# A nanobody against the strands of a NifU family protein

A lone cysteine sat among the charged and hydrophobic side chains of the site, a surface made mostly of β-strands on a NifU family protein. The binder was a nanobody (VHH) of 119 residues. All structures and outcomes here were computed by a structure prediction model, and real binding may differ.

Target sequence: MPQKAGDNREILKTVLKGIEKFNDLRAPEARAQLVEFREGKILVRFSGQMCFSCGVFDYFEDLLYEIRDLGIKVEIKDFRRESEDCYLVLYKI

Starting nanobody: QVKLQESGGGLVQPGGSLRLSCASSVPLSKLDVVGWYRQAPGKQRELVAGISRNGVKYYADSVKGRFTISRDDAKNTVFLQMNSLTTEDTAVYYCNALDLAGLEFHDYWGQGTQVTVSS

Predicted structure:
Amino acid sequence: MPQKAGDNREILKTVLKGIEKFNDLRAPEARAQLVEFREGKILVRFSGQMCFSCGVFDYFEDLLYEIRDLGIKVEIKDFRRESEDCYLVLYKI
Amino acid sequence: QVKLQESGGGLVQPGGSLRLSCASSVPLSKLDVVGWYRQAPGKQRELVAGISRNGVKYYADSVKGRFTISRDDAKNTVFLQMNSLTTEDTAVYYCNALDLAGLEFHDYWGQGTQVTVSS
């Protein structure tokens, strides 16, 4: 069965749970916020002191693994610096 | 081929208000995020505020509580209401639209509008 509104709602709920777990584990140096979810695209904004570190990609992967641990196959497709203390990361299901 | 047209900039005294508009040549529903950046002389361009297609908003810490971003899908326009302006808000403000259709970041930029806060 292709994507239905109910299926998308459950996927969204799971993605938000993954973000919550990430934020609990990485506070106060990192915060992730869901910016957009549609058509299997998950756009997340990362902010905090993490953005000034050499290992920012590790934070993007930490969220990836939280979402995968909850049962959603997801990949990092792209990312970019949005500001001095802010990154946008595109995940794809 | 997304074109963005800013308006509403100008000269204002400290404590004053301005409202910036960003008109899009395409429906806002086709853009994943629309927002405002600013660049002051001698400084790097910085994100000020953004609003996603689903209405998720972002504000830089320096403008929280003073600036409000909003969108009007019928007018294909995003607004930035700027209150309690200070001289540190003086900059060129750029509208930016983000399109993720190709599973990579594609940005569109307006030409900018000058905001000058001076007594």

Residues were numbered sequentially along each chain, not by an antibody scheme. In the starting model, the nanobody's CDR1 and CDR2 loops met the target strand from Val35 to Arg38, while CDR3 lay across target Leu43, Leu88 and Leu90. A script chose the mutations and applied them to the running best.

## CDR3 on the leucines, CDR1 and CDR2 beside target Arg38

The first candidate combined Ala101 to Asp, Leu103 to Ile and Phe105 to Tyr in CDR3, and was predicted to diminish binding sharply. Binder Ala101 had grazed target Lys41, Leu103 had rested on Lys41 and Lys92, and Phe105 had covered Leu43, Asp78 to Arg80 and Leu88 to Leu90. The mutant could not be placed reliably, and no single mutation could be blamed. The starting design remained the running best.

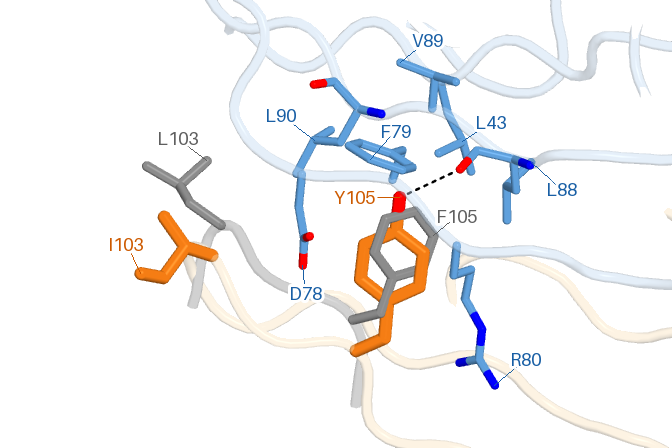
Binder Phe105 to Tyr and Leu103 to Ile, with old side chains gray, new ones orange, and target residues, including Leu43, Phe79 and Leu90, blue. These views use one predicted model apiece and draw its polar contacts as dashes; the text follows the consensus of the predictions, so the two can differ.

Arg53 to Ser, in CDR2, was predicted to boost binding. The arginine had formed a salt bridge with target Glu36 but also pressed against the like-charged target Arg38. Serine held Glu36 through a hydrogen bond, and binder Ser29 gained a backbone hydrogen bond to Arg38. Relief of the repulsion probably outweighed the lost salt bridge. Ser53 was carried forward.

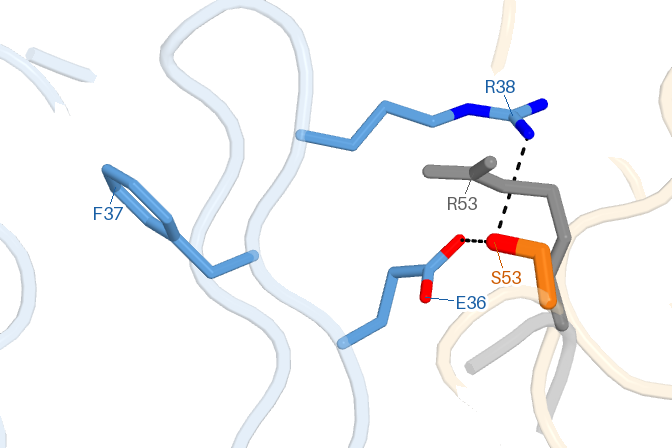
Binder Arg53 to Ser beside target Glu36, Phe37 and Arg38.

Together, Asp32 to Ser in CDR1 with Leu100 to Phe and Asp107 to Trp in CDR3 greatly diminished predicted binding. Ser32 hydrogen-bonded to target Arg38 where aspartate had made salt bridges with Arg38 and Lys41. Trp107 lay on target Arg80 and Leu88 in place of a salt bridge to Arg80, and Phe100 added contact with Lys41. New hydrogen bonds appeared elsewhere too, so the lost charge pairs were a plausible cause, though not an isolated one. The candidate was dropped.

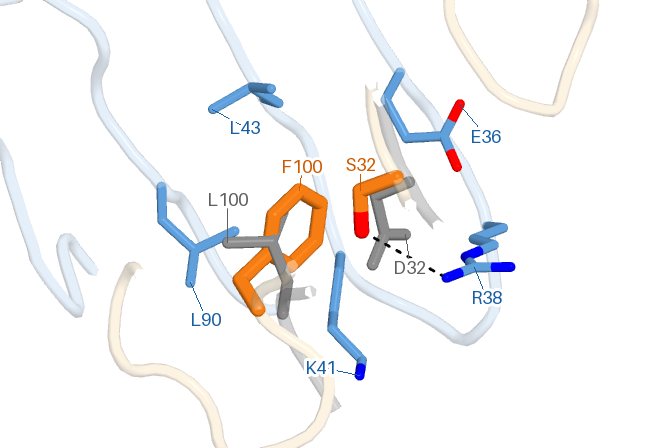
Binder Leu100 to Phe and Asp32 to Ser near target Arg38, Lys41, Leu43 and Leu90.

Phe105 to Asp, alone in CDR3, was predicted to diminish binding severely and was not kept. The ring had lain on target Leu43, Phe79, Leu88 and Leu90, as well as Asp78 and Arg80. The aspartate variant gave no dependable complex. A short, charged side chain presumably could neither cover this largely hydrophobic patch nor shed its water cheaply there.

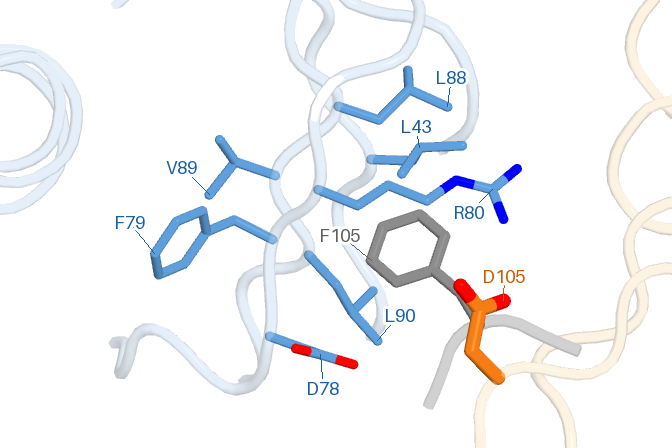
Binder Phe105 to Asp, laid onto the earlier design's pose, with target Leu43, Asp78, Phe79 and Leu88.

A candidate carrying Leu31 to Val in CDR1 with Leu103 to Gln and Phe105 to Ser in CDR3 was predicted to diminish binding steeply. Binder Leu31 had only brushed target Arg38, whereas Leu103 had leaned on the target's lysines and Phe105 on its leucines. The new arrangement was uncertain. Loss of the ring was a likely contributor, but the mutations could not be separated, and none was retained.

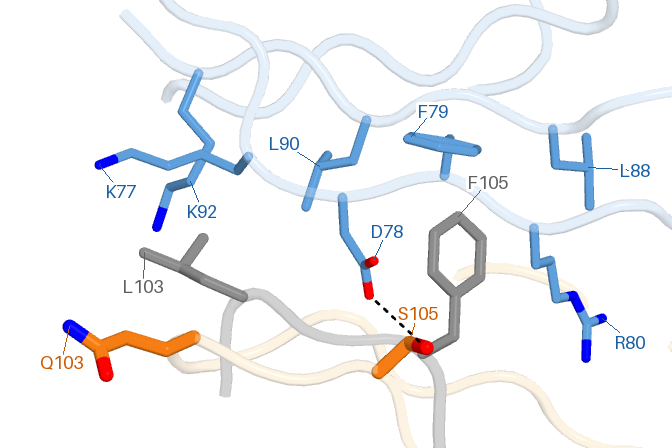
Binder Phe105 to Ser and Leu103 to Gln near target Lys77, Phe79, Leu90 and Lys92.

## Target Val35 and the leucine patch

In CDR2, Ser52 to Gln was predicted to diminish binding greatly and was discarded. The serine had sat against target Val35 and hydrogen-bonded to its backbone. With glutamine, the model could not settle on a placement. Glutamine can also form hydrogen bonds, but it was probably too long for so close an approach to the strand.

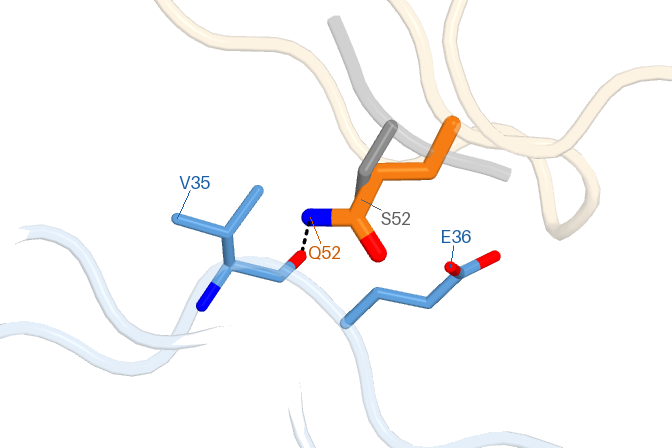
Binder Ser52 to Gln beside target Val35 and Glu36.

Changing binder Phe105 to Val strongly diminished predicted binding, leaving the running best as it was. The ring had spanned target Leu43, Phe79 and Leu88, and no trustworthy contacts could be read for valine. Hydrophobicity alone therefore seemed insufficient, perhaps because a small branched side chain lacks the reach and flat surface of a ring.

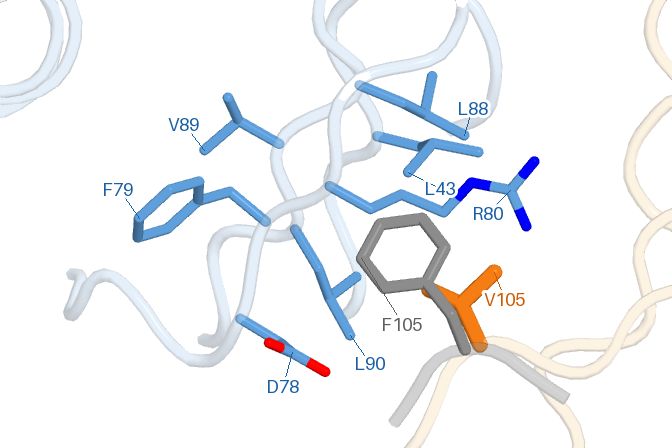
Binder Phe105 to Val with target Leu43, Phe79, Leu88 and Leu90.

Leu103 to Ala, in CDR3, left predicted binding about the same and was not adopted. Alanine still touched target Lys92 but no longer reached Lys41, which instead hydrogen-bonded to the backbone of binder Leu100. Either the leucine's contact with these flexible lysines was worth little, or the new bond made up for it.

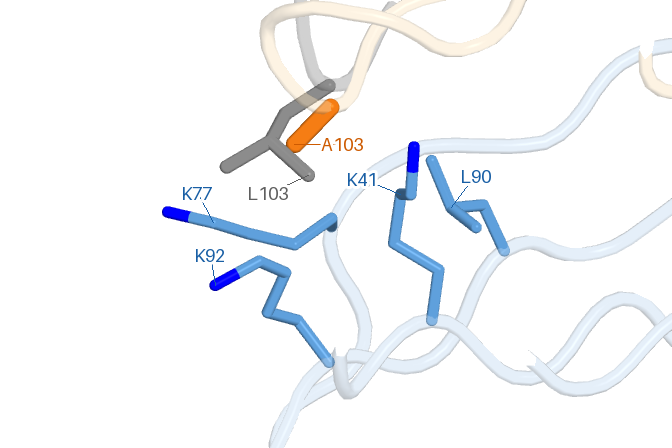
Binder Leu103 to Ala among target Lys41, Lys77, Leu90 and Lys92.

Leu100 to Glu, in the same loop, was predicted to diminish binding heavily and was rejected. Leucine had nestled against target Leu43 and Leu90, while the glutamate variant had no reliable docking position. Although target lysines lay nearby, a carboxylate was probably a poor match for the leucines facing this position.

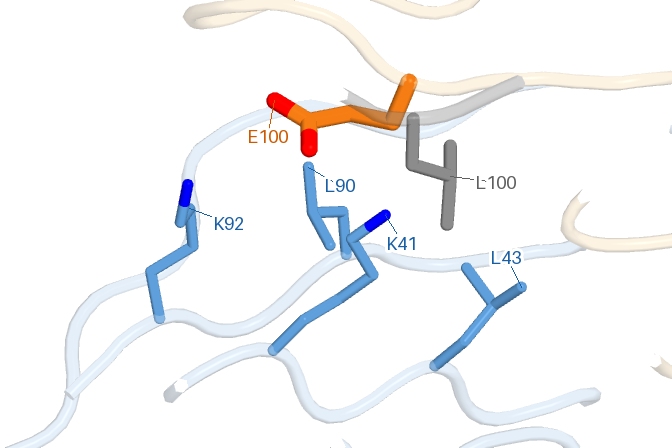
Binder Leu100 to Glu with target Lys41, Leu43, Leu90 and Lys92.

Binder Ser52 to Ala was predicted to diminish binding, so serine stayed. Alanine kept the contact with target Val35 but had no hydroxyl to bond to its backbone. Nearby, binder Asn54 lost a hydrogen bond to target Glu36 and binder Val56 came off Val35, although Phe105 gained a backbone hydrogen bond to target Asp78. Taken with the glutamine result, this suggested that position 52 needed both small size and a hydrogen-bonding group.

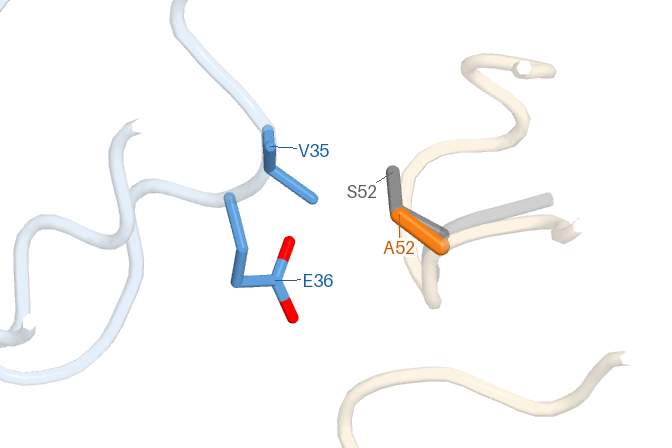
Binder Ser52 to Ala beside target Val35 and Glu36.

## Around target Arg38 and Lys41

With Ser53 to His in CDR2, predicted binding was essentially unchanged, and the running best stood. Histidine gave up serine's hydrogen bond to target Glu36, lay against Glu36 and Arg38, and hydrogen-bonded to Arg38. Since histidine is mostly uncharged, this fitted the idea that the original arginine had been hampered more by charge than by bulk.

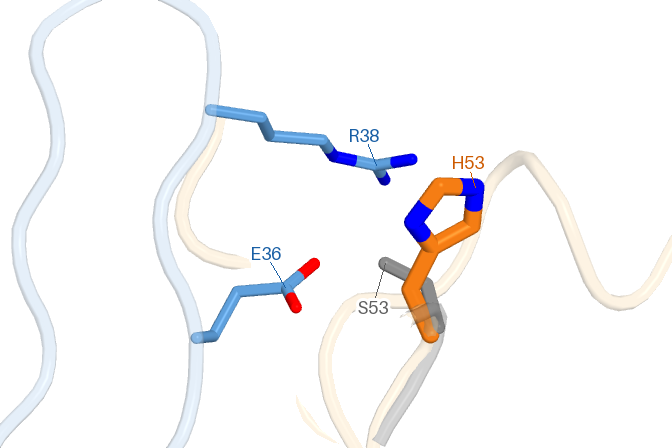
Binder Ser53 to His with target Glu36 and Arg38.

Leu100 to Ile, in CDR3, was predicted to diminish binding and was set aside. Isoleucine retained target Leu43 and Leu90 and added Lys41, while other binder residues gained contacts with target Gln33, Cys86 and Leu90. These contacts did not explain the decline.

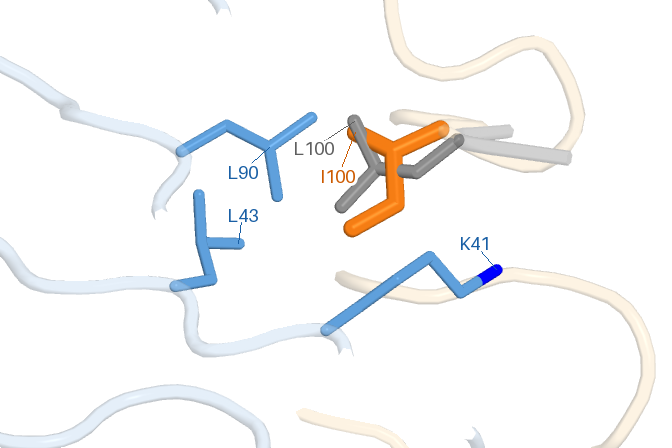
Binder Leu100 to Ile with target Lys41, Leu43 and Leu90.

Lys30 to Gln and Asp32 to Leu in CDR1, joined by Ser53 to Tyr in CDR2, were predicted to diminish binding drastically. Binder Lys30 had scarcely reached target Arg38, but Asp32 had paired with Arg38 and Lys41, and Ser53 had bonded to Glu36. No credible complex emerged, and the candidate was dropped. Removal of the aspartate's charge was again a possible cause, and again confounded by other mutations.

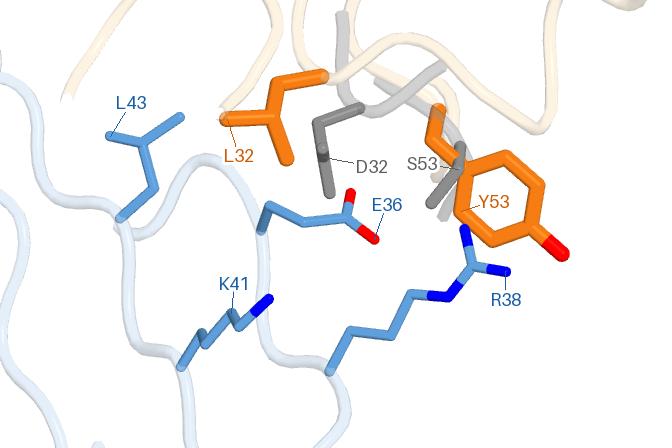
Binder Asp32 to Leu and Ser53 to Tyr near target Glu36, Arg38, Lys41 and Leu43.

Binder Leu100 to Gly made no appreciable difference to predicted binding and was not taken forward. Its contacts with target Leu43 and Leu90 vanished, but the backbones of binder Gly100 and Gly102 hydrogen-bonded to target Lys41. Binder Asp32 also met Leu43, and Val56 shifted from target Val35 to Gln33. A more flexible loop may have compensated for the missing side chain in a way that isoleucine and glutamate could not.

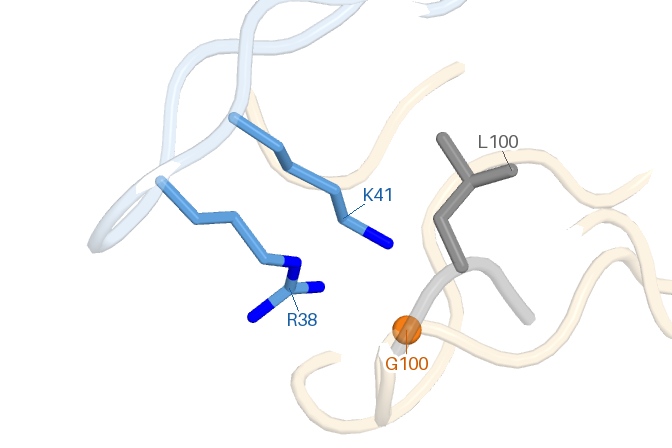
Binder Leu100 to Gly, with the old binder laid onto the new pose, beside target Arg38 and Lys41.

In CDR1, Lys30 to Arg was predicted to leave binding much as it was, and lysine was retained. A glancing contact with target Arg38 became a hydrogen bond from the binder's backbone, and binder Tyr58 came against target Cys86. The swap preserved the charge, and the added contacts apparently mattered little.

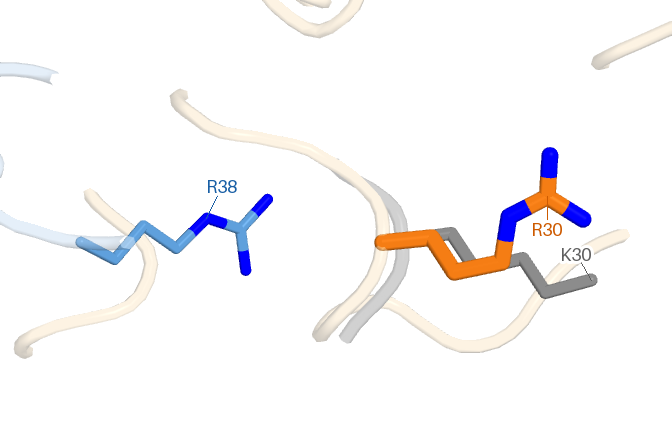
Binder Lys30 to Arg beside target Arg38.

## From target Phe37 across the sheet to Glu82

Ser52 to Asn and Asn54 to Tyr in CDR2, with Phe105 to Gln in CDR3, diminished predicted binding by a wide margin. Binder Ser52 and Asn54 had hydrogen-bonded along target Val35 to Phe37, and Phe105 had covered the leucine patch. The mutant's position was unresolved, and it was not kept. Positions 52 and 105 had each been sensitive alone, so either could have contributed, while the effect of Tyr54 remained unknown.

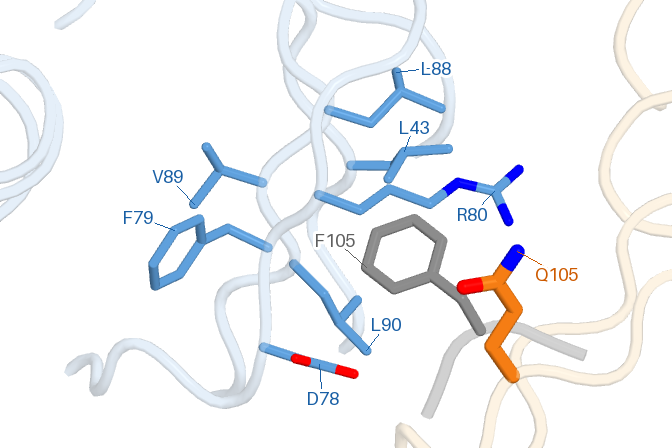
Binder Phe105 to Gln, laid onto the earlier design's pose, with target Leu43, Phe79, Leu88 and Leu90.

On its own, binder Asn54 to Arg was predicted to boost binding, and this candidate became the running best. Asparagine had hydrogen-bonded to target Glu36 and the backbone of Phe37. Arginine instead lay along both residues, and binder Val56 gained contact with target Gln33. The long side chain's packing may have been worth more than those hydrogen bonds. Its charge might also have suited Glu36, though no salt bridge was seen.

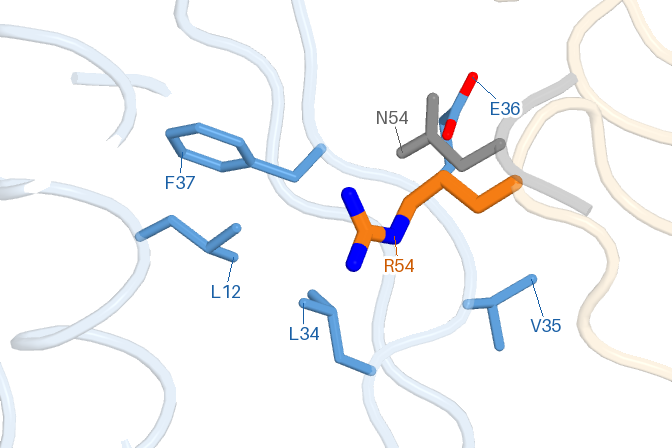
Binder Asn54 to Arg with target Leu12 and Leu34 to Phe37.

Phe105 to Trp, in CDR3, held predicted binding roughly level, so phenylalanine stayed. Tryptophan covered the same target residues, also reached Leu90, and hydrogen-bonded to Asp78. Set beside valine and aspartate, this suggested that the patch favored a large aromatic side chain, with no clear reward for going beyond phenylalanine.

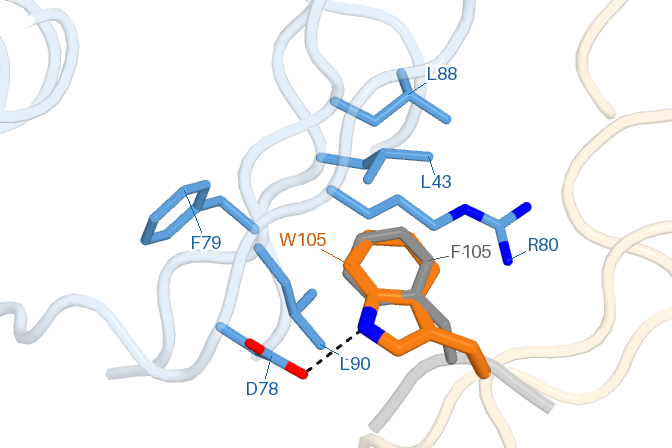
Binder Phe105 to Trp with target Leu43, Asp78, Phe79, Arg80, Leu88 and Leu90.

Val33 to Phe in CDR1, Tyr58 to Val in CDR2 and Leu98 to Ile in CDR3 were together predicted to boost binding. Phe33 rested on target Val35 and Leu43, which valine had hardly reached. Val58 kept target Arg45 but released Cys86, and Ile98, like leucine before it, only skimmed the target. In the binder's framework, Tyr37 gained a hydrogen bond to target Glu82 and Leu47 bonded to it backbone to backbone, while CDR2's Val56 left Gln33. Filling a hydrophobic gap and seating the framework more closely may both have helped, but no mutation could be credited alone. All three were carried forward.

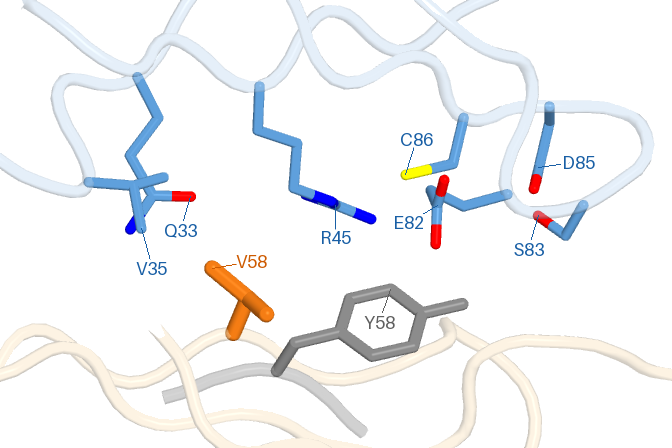
Binder Tyr58 to Val near target Arg45, Glu82 and Cys86.

## The whole interface

The overall best design carried Val33 to Phe, Arg53 to Ser, Asn54 to Arg, Tyr58 to Val and Leu98 to Ile. Together these were predicted to boost binding greatly over the start, with a confidently modelled interface.

Final nanobody: QVKLQESGGGLVQPGGSLRLSCASSVPLSKLDFVGWYRQAPGKQRELVAGISSRGVKVYADSVKGRFTISRDDAKNTVFLQMNSLTTEDTAVYYCNAIDLAGLEFHDYWGQGTQVTVSS

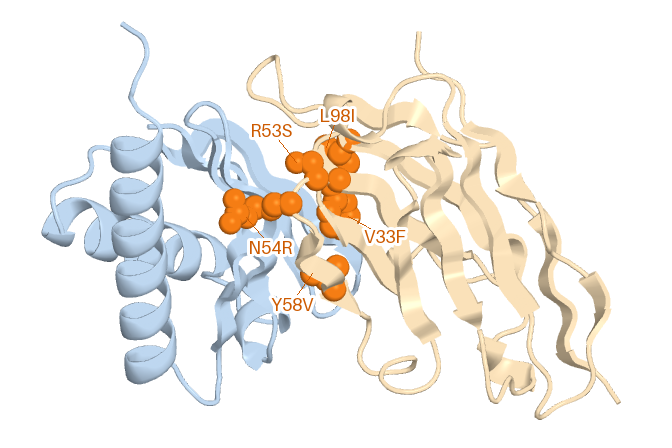
The final complex, with the target pale blue, the binder pale orange and side chains that differ from the start as orange spheres.

The predictions favored a binder anchored by a large aromatic at position 105, Phe or Trp, over target Leu43, Phe79 and Leu88, and by Ser52 bonded to the backbone of target Val35. Along that same strand, they preferred an uncharged Ser or His at binder position 53 and Arg at 54. Binder Phe33, Val58 and Ile98 were favored as a set. Binder Asp32 and Asp107, paired with target Arg38, Lys41 and Arg80, seemed worth keeping, although neither was mutated alone. There was some latitude elsewhere in the binder, with Arg tolerated at 30, Gly at 100 and Ala at 103.

The choices to avoid, by these predictions, were Val or Asp at binder position 105, a longer side chain or a missing hydroxyl at 52, Glu or Ile at 100, and an arginine at 53 facing the target's own Arg38.